# Designing an antibody Fv against a SpoVT-AbrB domain-containing protein

Target, a SpoVT-AbrB domain-containing protein from unclassified Euryarchaeota: MEELKCVCGKTAKQVNDIKYKGLKFNGWRCKCGQEMVDPYQANLYLKFEKLKKEGKTSVRARRVGNTLVVSIPKILRTLFGIKEGADLDFKLDKKGIIIECD

Starting antibody Fv: VH: QVQLQQPGAELVMPGASVKLSCKASGYTSTPGLAHWVKQRPGEGLEWIGEIYPRKGKTNDNQKFKGKATLTVDKSSSTAYMQLSSLTSEDSAVYYCARSGGGPFSLFAMPYWGQGTSVTVSS VL: DIQMTQSPSSLSASLGGKVTITCKASQDLNGMVAWYQHKPGKGPRLLIHYALNLLPGIPSRFSGSGSGRDYSFSISNLEPVDIATYYCLQVYSRLTFGAGTKLELK

Modelled complex:
Amino acid sequence: MEELKCVCGKTAKQVNDIKYKGLKFNGWRCKCGQEMVDPYQANLYLKFEKLKKEGKTSVRARRVGNTLVVSIPKILRTLFGIKEGADLDFKLDKKGIIIECD
Amino acid sequence: QVQLQQPGAELVMPGASVKLSCKASGYTSTPGLAHWVKQRPGEGLEWIGEIYPRKGKTNDNQKFKGKATLTVDKSSSTAYMQLSSLTSEDSAVYYCARSGGGPFSLFAMPYWGQGTSVTVSS
Amino acid sequence: DIQMTQSPSSLSASLGGKVTITCKASQDLNGMVAWYQHKPGKGPRLLIHYALNLLPGIPSRFSGSGSGRDYSFSISNLEPVDIATYYCLQVYSRLTFGAGTKLELK
Repeated sequence: MEELKCVCGKTAKQVNDIKYKGLKFNGWRCKCGQEMVDPYQANLYLKFEKLKKEGKTSVRARRVGNTLVVSIPKILRTLFGIKEGADLDFKLDKKGIIIECD
Repeated sequence: QVQLQQPGAELVMPGASVKLSCKASGYTSTPGLAHWVKQRPGEGLEWIGEIYPRKGKTNDNQKFKGKATLTVDKSSSTAYMQLSSLTSEDSAVYYCARSGGGPFSLFAMPYWGQGTSVTVSS
Repeated sequence: DIQMTQSPSSLSASLGGKVTITCKASQDLNGMVAWYQHKPGKGPRLLIHYALNLLPGIPSRFSGSGSGRDYSFSISNLEPVDIATYYCLQVYSRLTFGAGTKLELK
């Protein structure tokens, strides 16, 4: 799905920088200003937001040797393309720790 | 929270025209596309077309070309569909529907009117 | 135009049972499918968008699945309030409803 016909009649082009609530999404953007998020990413995001609203996005830290580890939930690994062996960067934020991909 | 108001019924003569209305209210953000859908007695839903309120641009089902004309009045938040040259084939319930306006909202129509029953007299 | 072949055209099922309705598209829709419930005297009700995603307030006994050209919709633990006609809708281009599936209880 490289191109998508917009409701305005023009062809929307594939982009990777649709911004919504501080996140970037793949999708399509038309010159008329209409944006459309990729349905695969939309489903993952909406499913995660539902879990968050239900309080089901928590993980428990566990000890492995002298180290504490946390599991990255499958839905987040899929949404952000995190694979085994990926390098992840920690950033500090007012509300805690941000794990950045790439 | 969004509500779409349609008149309940219209009785019209063959060969005449009718202009159906759909007034939107209760929205907290810009509403998306306005859609029109036909359902004849005992039959399924059939999409007629859509109109983009900001631009007045339409995208229509070819089956309804020359039959249905879509317009909007932005000041009253009302979408219109005019049906011309009415025949008994046009006797149906006509629904209006609206999509959302954001990038997650265009892939469905969550807001619907109750429908207007159009009867073309014999 | 994109065709949506919905089957079956009607279903008769028992309370507490499970039914599955399918829609096959004439081309890849990339998940741009919605499912609607329609009861006489009311406007259609959106149940599922993005093929898989339940709208807020829709019971979890409703589900959607599929990708590409093949999409399914299921209702488990059927209740009397589920008596309705169900439609798939492709939202990829120039919207097309499936022909509908009328659900009746035995």

The site combines a loop region (including Glu2, Leu4 and Val7), strands (Tyr20, Phe25, Trp28 and Gln34 to Val37), and Asp38 with the helical surface that follows, from Pro39 to Lys50.

All structures and binding changes here are computed, and none is confirmed by measurement. Numbering is sequential along each chain. Residues marked VH or VL, and their replacements, belong to the antibody; all others belong to the target. Each step edits the baseline, the best design so far.

## Step 1

The edits are VH Leu33→Val / VH Phe107→Gly / VL Met32→Phe. VH Leu33 packs on Val7, VH Phe107 on Met36, and VL Met32 on Leu4, Trp28 and Pro39.

The prediction is about level, so the baseline stays. The valine and phenylalanine keep their predecessors' partners. The glycine loses Met36, while VH Lys57 gains a hydrogen bond to the Cys8 backbone, so gains and losses may cancel.

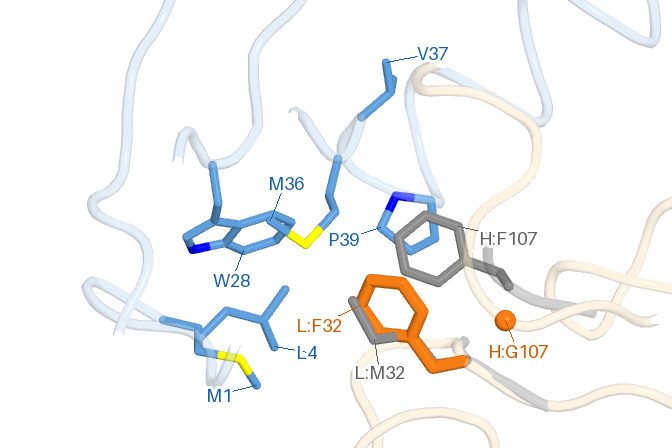
VL Met32→Phe and VH Phe107→Gly near Leu4, Trp28, Met36 and Pro39, with old side chains gray, new ones orange and target residues blue. Only one of the repeated predictions is pictured each time, with dashes for its possible hydrogen bonds; only those that persist from model to model count as bonds in the text.

## Step 2

VL Tyr50→His changes a CDR-L2 residue that lies against Pro39, Ala42 and Leu46 and hydrogen-bonds through its backbone to Asn43.

The predicted effect is negative, and the edit is dropped. The variant cannot be placed reliably, but a smaller, more polar ring plausibly covers this nonpolar helix face less well.

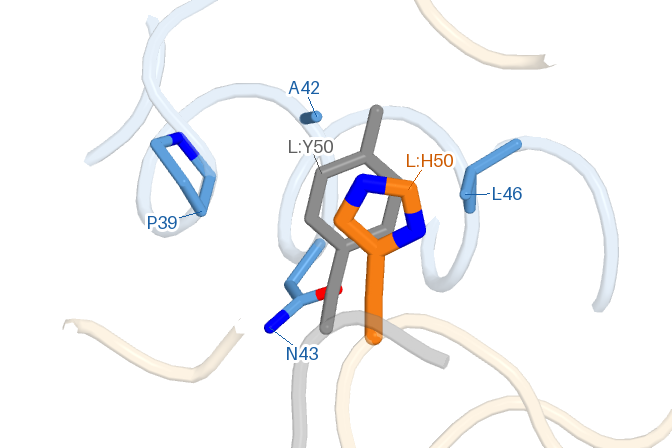
VL Tyr50→His beside Pro39, Ala42, Asn43 and Leu46.

## Step 3

This step combines VH Phe104→Arg / VL Leu29→Pro / VL Leu52→Phe. VH Phe104, in CDR-H3, sits in a pocket formed by Tyr20, Phe25, Val37, Ala42, Tyr45 and Leu46. VL Leu52 touches Asn43, and VL Leu29 has no lasting contact.

The variant comes out behind in the prediction, with an uncertain pose. Putting a charge in a hydrophobic pocket is a likely cost, although proline could also distort CDR-L1.

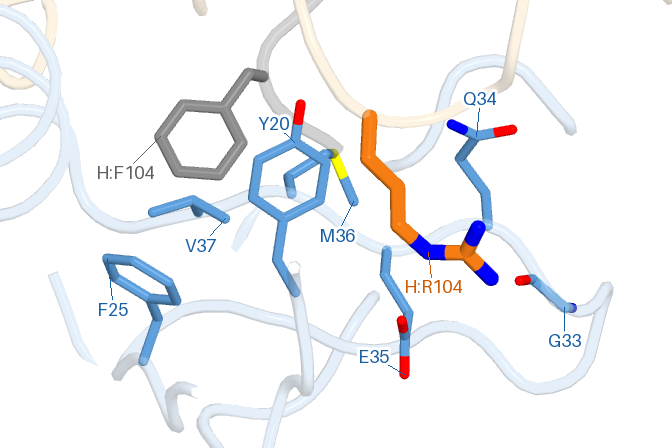
VH Phe104→Arg, overlaid on the earlier design's pose, near Tyr20, Phe25 and Val37.

## Step 4

VL Asn30→Arg lengthens a CDR-L1 side chain that rests on Met1.

Predicted binding is essentially unchanged, and the baseline stands. Acidic Glu2 and Asp38 are nearby, but the model is too uncertain to show whether the arginine pairs with them.

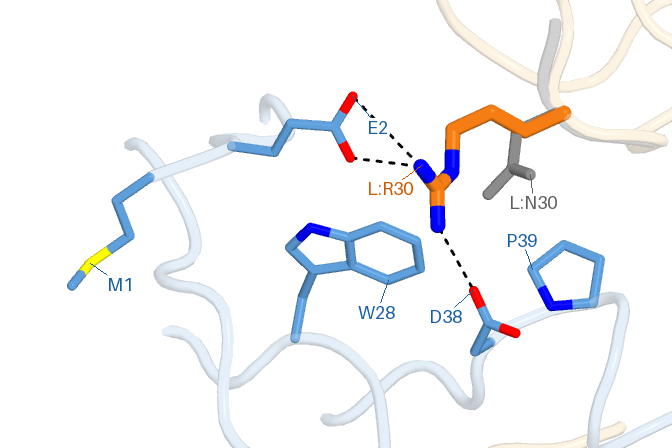
VL Asn30→Arg near Met1, Glu2, Trp28 and Asp38.

## Step 5

Next come VH Tyr52→Asp / VH Phe104→Tyr / VH Phe107→Met. The original residues respectively graze Gln34, fill the hydrophobic pocket and pack on Met36.

Together they are expected to hurt, and are discarded. No dependable pose emerges. The pocket may accommodate tyrosine's hydroxyl poorly, but the three effects cannot be separated.

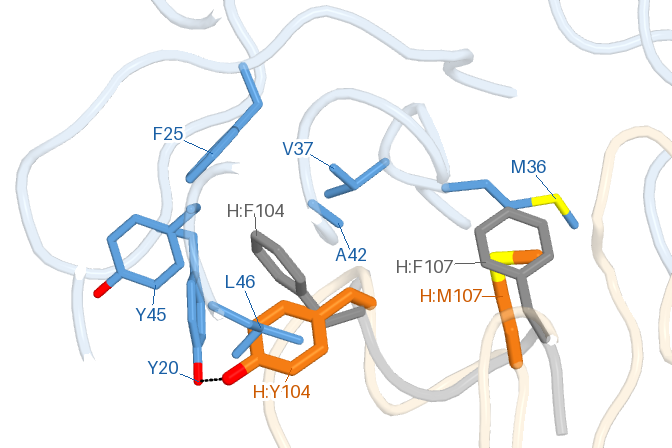
VH Phe104→Tyr and VH Phe107→Met among Tyr20, Phe25, Met36 and Leu46.

## Step 6

In VH Leu33→Ile / VL Leu29→Ala / VL Leu52→Met, three leucines change. The first contacts Val7, the second makes no steady contact, and the third meets Asn43.

This design falls behind the baseline in the prediction. Its placement is unreliable, so contacts offer no explanation.

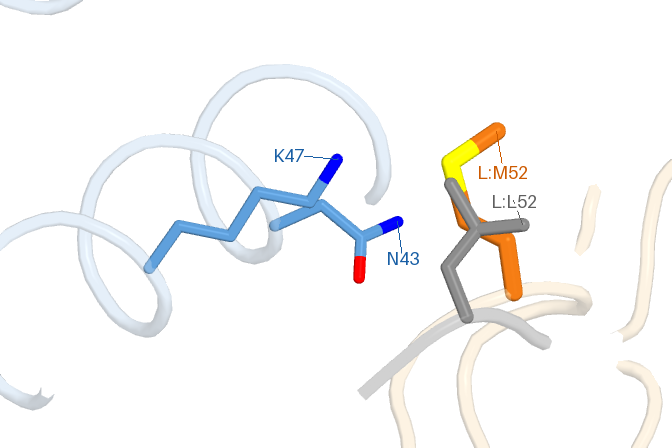
VL Leu52→Met near Asn43 and Lys47.

## Step 7

VH Gly102→Arg adds a long, positive side chain where glycine only brushes Gln34.

The edit is expected to hurt and is not kept. The pose is unresolved. Arginine may be too bulky this close to the pocket, or may restrict the bend of CDR-H3.

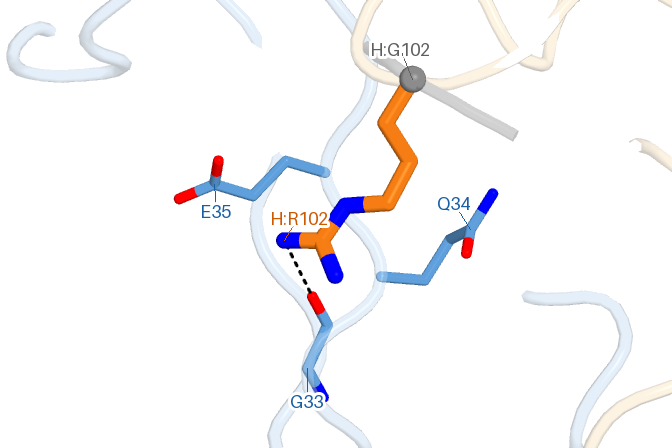
VH Gly102→Arg beside Gly33, Gln34 and Glu35.

## Step 8

The edits are VH Glu50→Ser / VL Met32→Phe / VL Tyr92→Arg. VH Glu50 skims Val7, VL Met32 lies on Leu4, Trp28 and Pro39, and VL Tyr92 contacts Met1 and Leu4.

The variant comes out far ahead in the prediction and becomes the baseline. The serine makes no steady contact, the phenylalanine keeps all three partners, and the arginine retains Leu4. VH Phe107 now reaches Val7, while VH Lys57 leaves Cys8 and approaches the like-charged Lys10.

An aromatic ring may fit Trp28 and Pro39 better, and added positive charge may suit the Glu2 and Glu3 region. No single edit can take the credit, and VL Met32→Phe also appears in the neutral step 1.

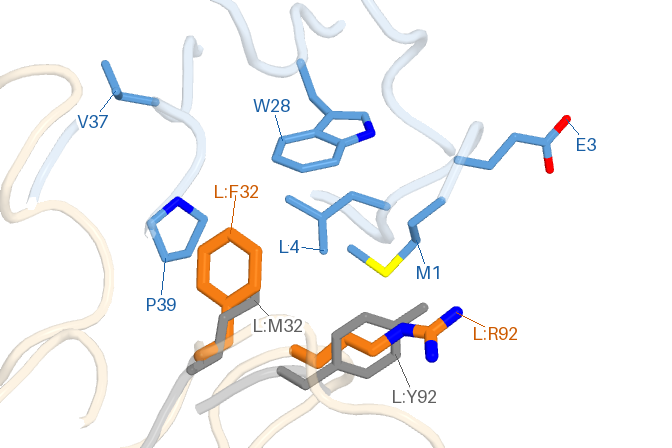
VL Met32→Phe and VL Tyr92→Arg near Glu3, Leu4, Trp28 and Pro39.

## Step 9

This step makes VH Gly102→Asp / VH Phe107→Met / VL Asn30→Arg. In the baseline, VH Gly102 grazes Glu35, VH Phe107 covers Val7 and Met36, and VL Asn30 hydrogen-bonds to Asp38.

The predicted effect is positive, and all three carry forward. The aspartate packs on Tyr20, and the methionine keeps both nonpolar partners. The arginine lies against Trp28 and forms salt bridges with Glu2 and Asp38. That pairing is a plausible benefit, but the same edit is neutral alone in step 4, so any contribution probably depends on its surroundings.

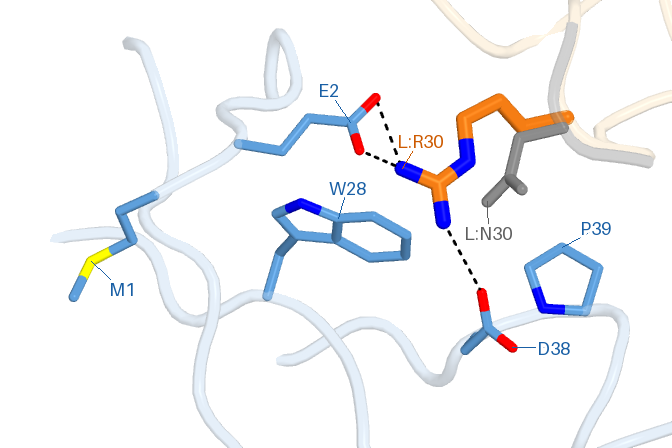
VL Asn30→Arg among Glu2, Trp28 and Asp38.

## Step 10

Here the edits are VH Phe104→Tyr / VH Leu106→Pro / VL Tyr50→Arg. VH Phe104 occupies the pocket, and VH Leu106 touches Gln34. VL Tyr50 packs on Val37, Pro39 and Ala42, with its backbone bonded to Asn43.

The prediction puts this variant far behind, so the baseline stays. The new tyrosine keeps only Tyr20 and Leu46, the proline shifts to Met36, and VH Asp102 loses Tyr20. The arginine gives up Val37 but adds a hydrogen bond to Asn43. New polar contacts apparently fail to repay the lost hydrophobic packing.

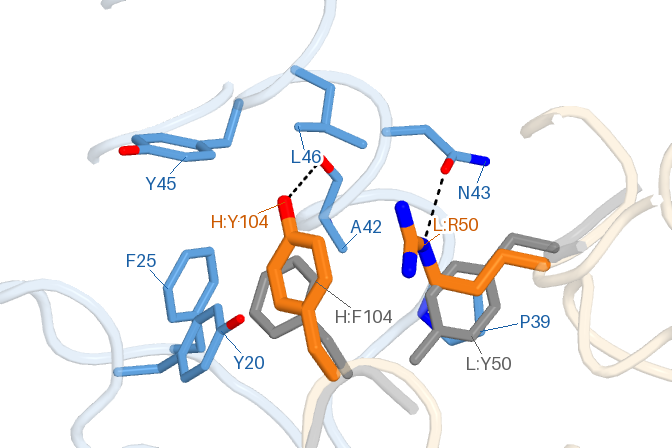
VH Phe104→Tyr and VL Tyr50→Arg near Tyr20, Pro39, Asn43 and Leu46.

## Step 11

VL Gly31→Arg places a side chain where CDR-L1 makes only glancing contact with Pro39.

It is expected to help and joins the baseline. The arginine packs on Tyr40 and hydrogen-bonds to Asn43. VL Arg30 also reaches Tyr40, while VL Asn53 bonds to Asn43 and VL Arg92 to the Glu3 backbone. Arginine's length and polar tip seem to suit this aromatic and amide pair on the helix.

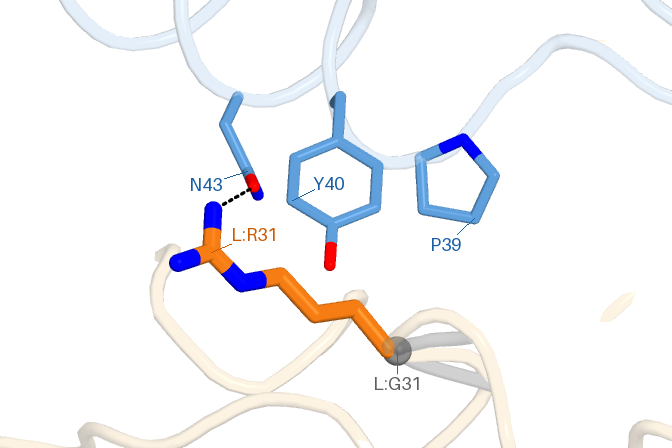
VL Gly31→Arg beside Pro39, Tyr40 and Asn43.

## Step 12

VH Asp102→Val replaces the residue resting on Tyr20 with a branched, nonpolar one.

The predicted effect is strongly negative, and aspartate stays. No trustworthy pose is available. Glycine and aspartate both adopt tight turns readily, so a need for such a backbone shape could explain the setback with valine, and perhaps that with arginine in step 7.

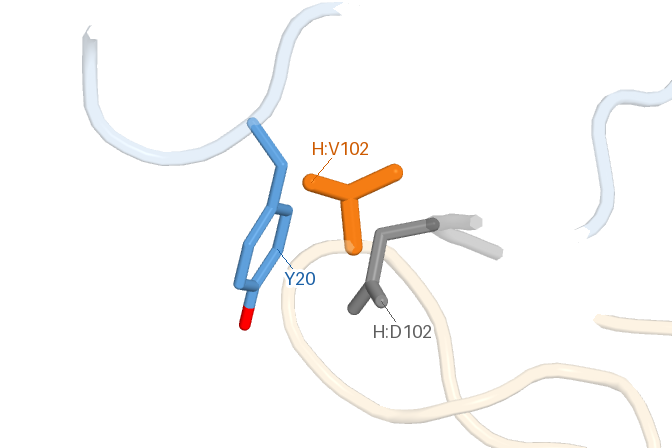
VH Asp102→Val, overlaid on the earlier design's pose, next to Tyr20.

## Step 13

The edits are VL Arg31→Asn / VL Asn53→Leu / VL Ser93→Asp. VL Arg31 engages Tyr40 and Asn43, and VL Ser93 brushes Lys5. VL Asn53 packs on Leu46 and hydrogen-bonds to both the backbone and side chain of Asn43.

The set comes out far behind in the prediction and is dropped. The shorter asparagine only grazes Pro39, the leucine keeps just Leu46, and the aspartate contacts Lys5. VL Arg30 also loses Tyr40, and VL Tyr50 loses Leu46. The weakened hold on the helix, especially Asn43, is the likely cause.

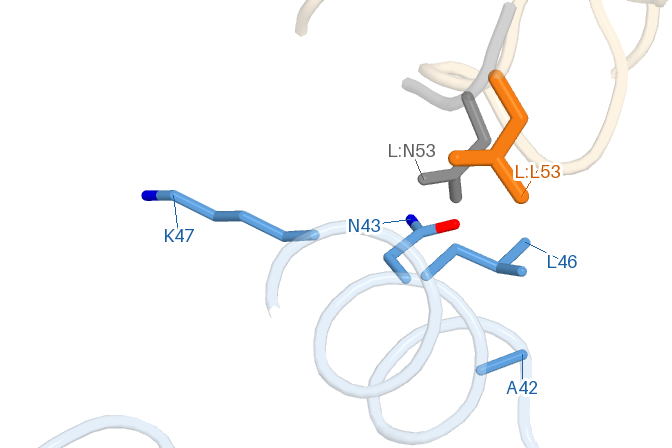
VL Asn53→Leu near Ala42, Asn43, Leu46 and Lys47.

## Step 14

This step tries VH Tyr52→Arg / VH Phe104→Ser / VL Leu54→Val. The original residues respectively pack on Gln34, fill the pocket and skim Lys50.

These edits are expected to hurt badly, leaving the baseline in place. The pose is uncertain, but serine would leave most of the pocket empty, making it the leading suspect.

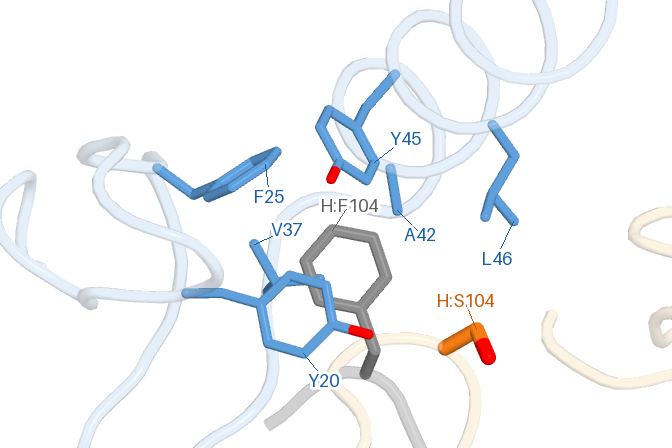
VH Phe104→Ser amid Tyr20, Phe25, Val37, Ala42, Tyr45 and Leu46.

## Step 15

The edits are VL Arg31→Leu / VL Phe32→Val / VL Leu52→Gln. VL Arg31 holds Tyr40 and Asn43, VL Phe32 spans Leu4, Trp28 and Pro39, and VL Leu52 touches Asn43.

The predicted effect is large and negative, so none is kept. The glutamine still meets Asn43, but the leucine and valine reach only Pro39. VH Met107 loses Val7, and VL Arg92 loses its bond to Glu3. Shorter side chains in CDR-L1 probably leave too much of the site uncovered.

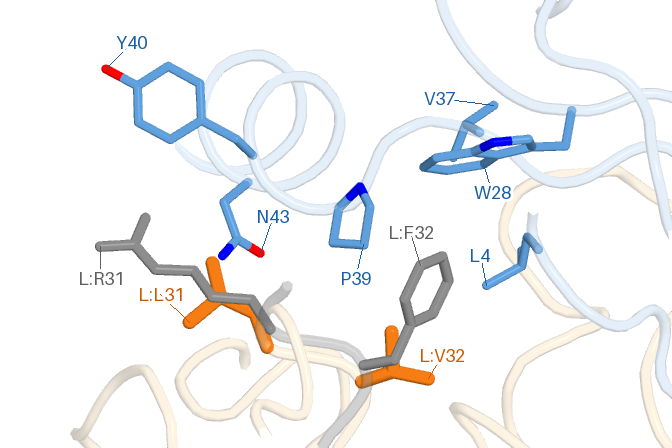
VL Arg31→Leu and VL Phe32→Val near Leu4, Trp28, Pro39, Tyr40 and Asn43.

## What the target wants from a binder

The best design is the baseline from step 11: VH: QVQLQQPGAELVMPGASVKLSCKASGYTSTPGLAHWVKQRPGEGLEWIGSIYPRKGKTNDNQKFKGKATLTVDKSSSTAYMQLSSLTSEDSAVYYCARSGGDPFSLMAMPYWGQGTSVTVSS VL: DIQMTQSPSSLSASLGGKVTITCKASQDLRRFVAWYQHKPGKGPRLLIHYALNLLPGIPSRFSGSGSGRDYSFSISNLEPVDIATYYCLQVRSRLTFGAGTKLELK

It carries VH Glu50→Ser / VH Gly102→Asp / VH Phe107→Met and VL Asn30→Arg / VL Gly31→Arg / VL Met32→Phe / VL Tyr92→Arg. It comes out far ahead of the start in the prediction, with moderate confidence in the modelled interface.

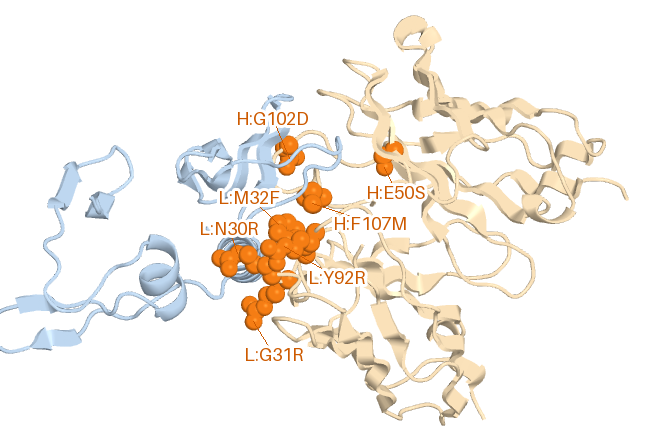
The whole final complex, with the target pale blue, the binder pale orange and side chains that differ from the start as orange spheres.

The predictions favor phenylalanine at VH 104, filling the pocket between strands and helix, although every replacement there comes with other edits. Beside it, VH Pro103 makes a backbone hydrogen bond with Val37, and VH 102 does better with aspartate than valine. VH 107 covers Val7 and Met36 with a sizeable nonpolar side chain.

On VL, the predictions favor aromatic rings at position 32, over Leu4, Trp28 and Pro39, and at position 50, along the helix. Around them go long or polar side chains: VL Arg31 for Tyr40 and Asn43, VL Asn53 for Asn43, VL Arg30 for Glu2 and Asp38, and VL Arg92 for the Glu3 backbone. VL Arg31 has the clearest support, since it improves the prediction on its own.

The predictions argue against polar or small residues in the hydrophobic pocket, arginine or valine at VH 102, shorter side chains at VL 31 and 32, and giving up either the tyrosine at VL 50 or the hydrogen bonds to Asn43.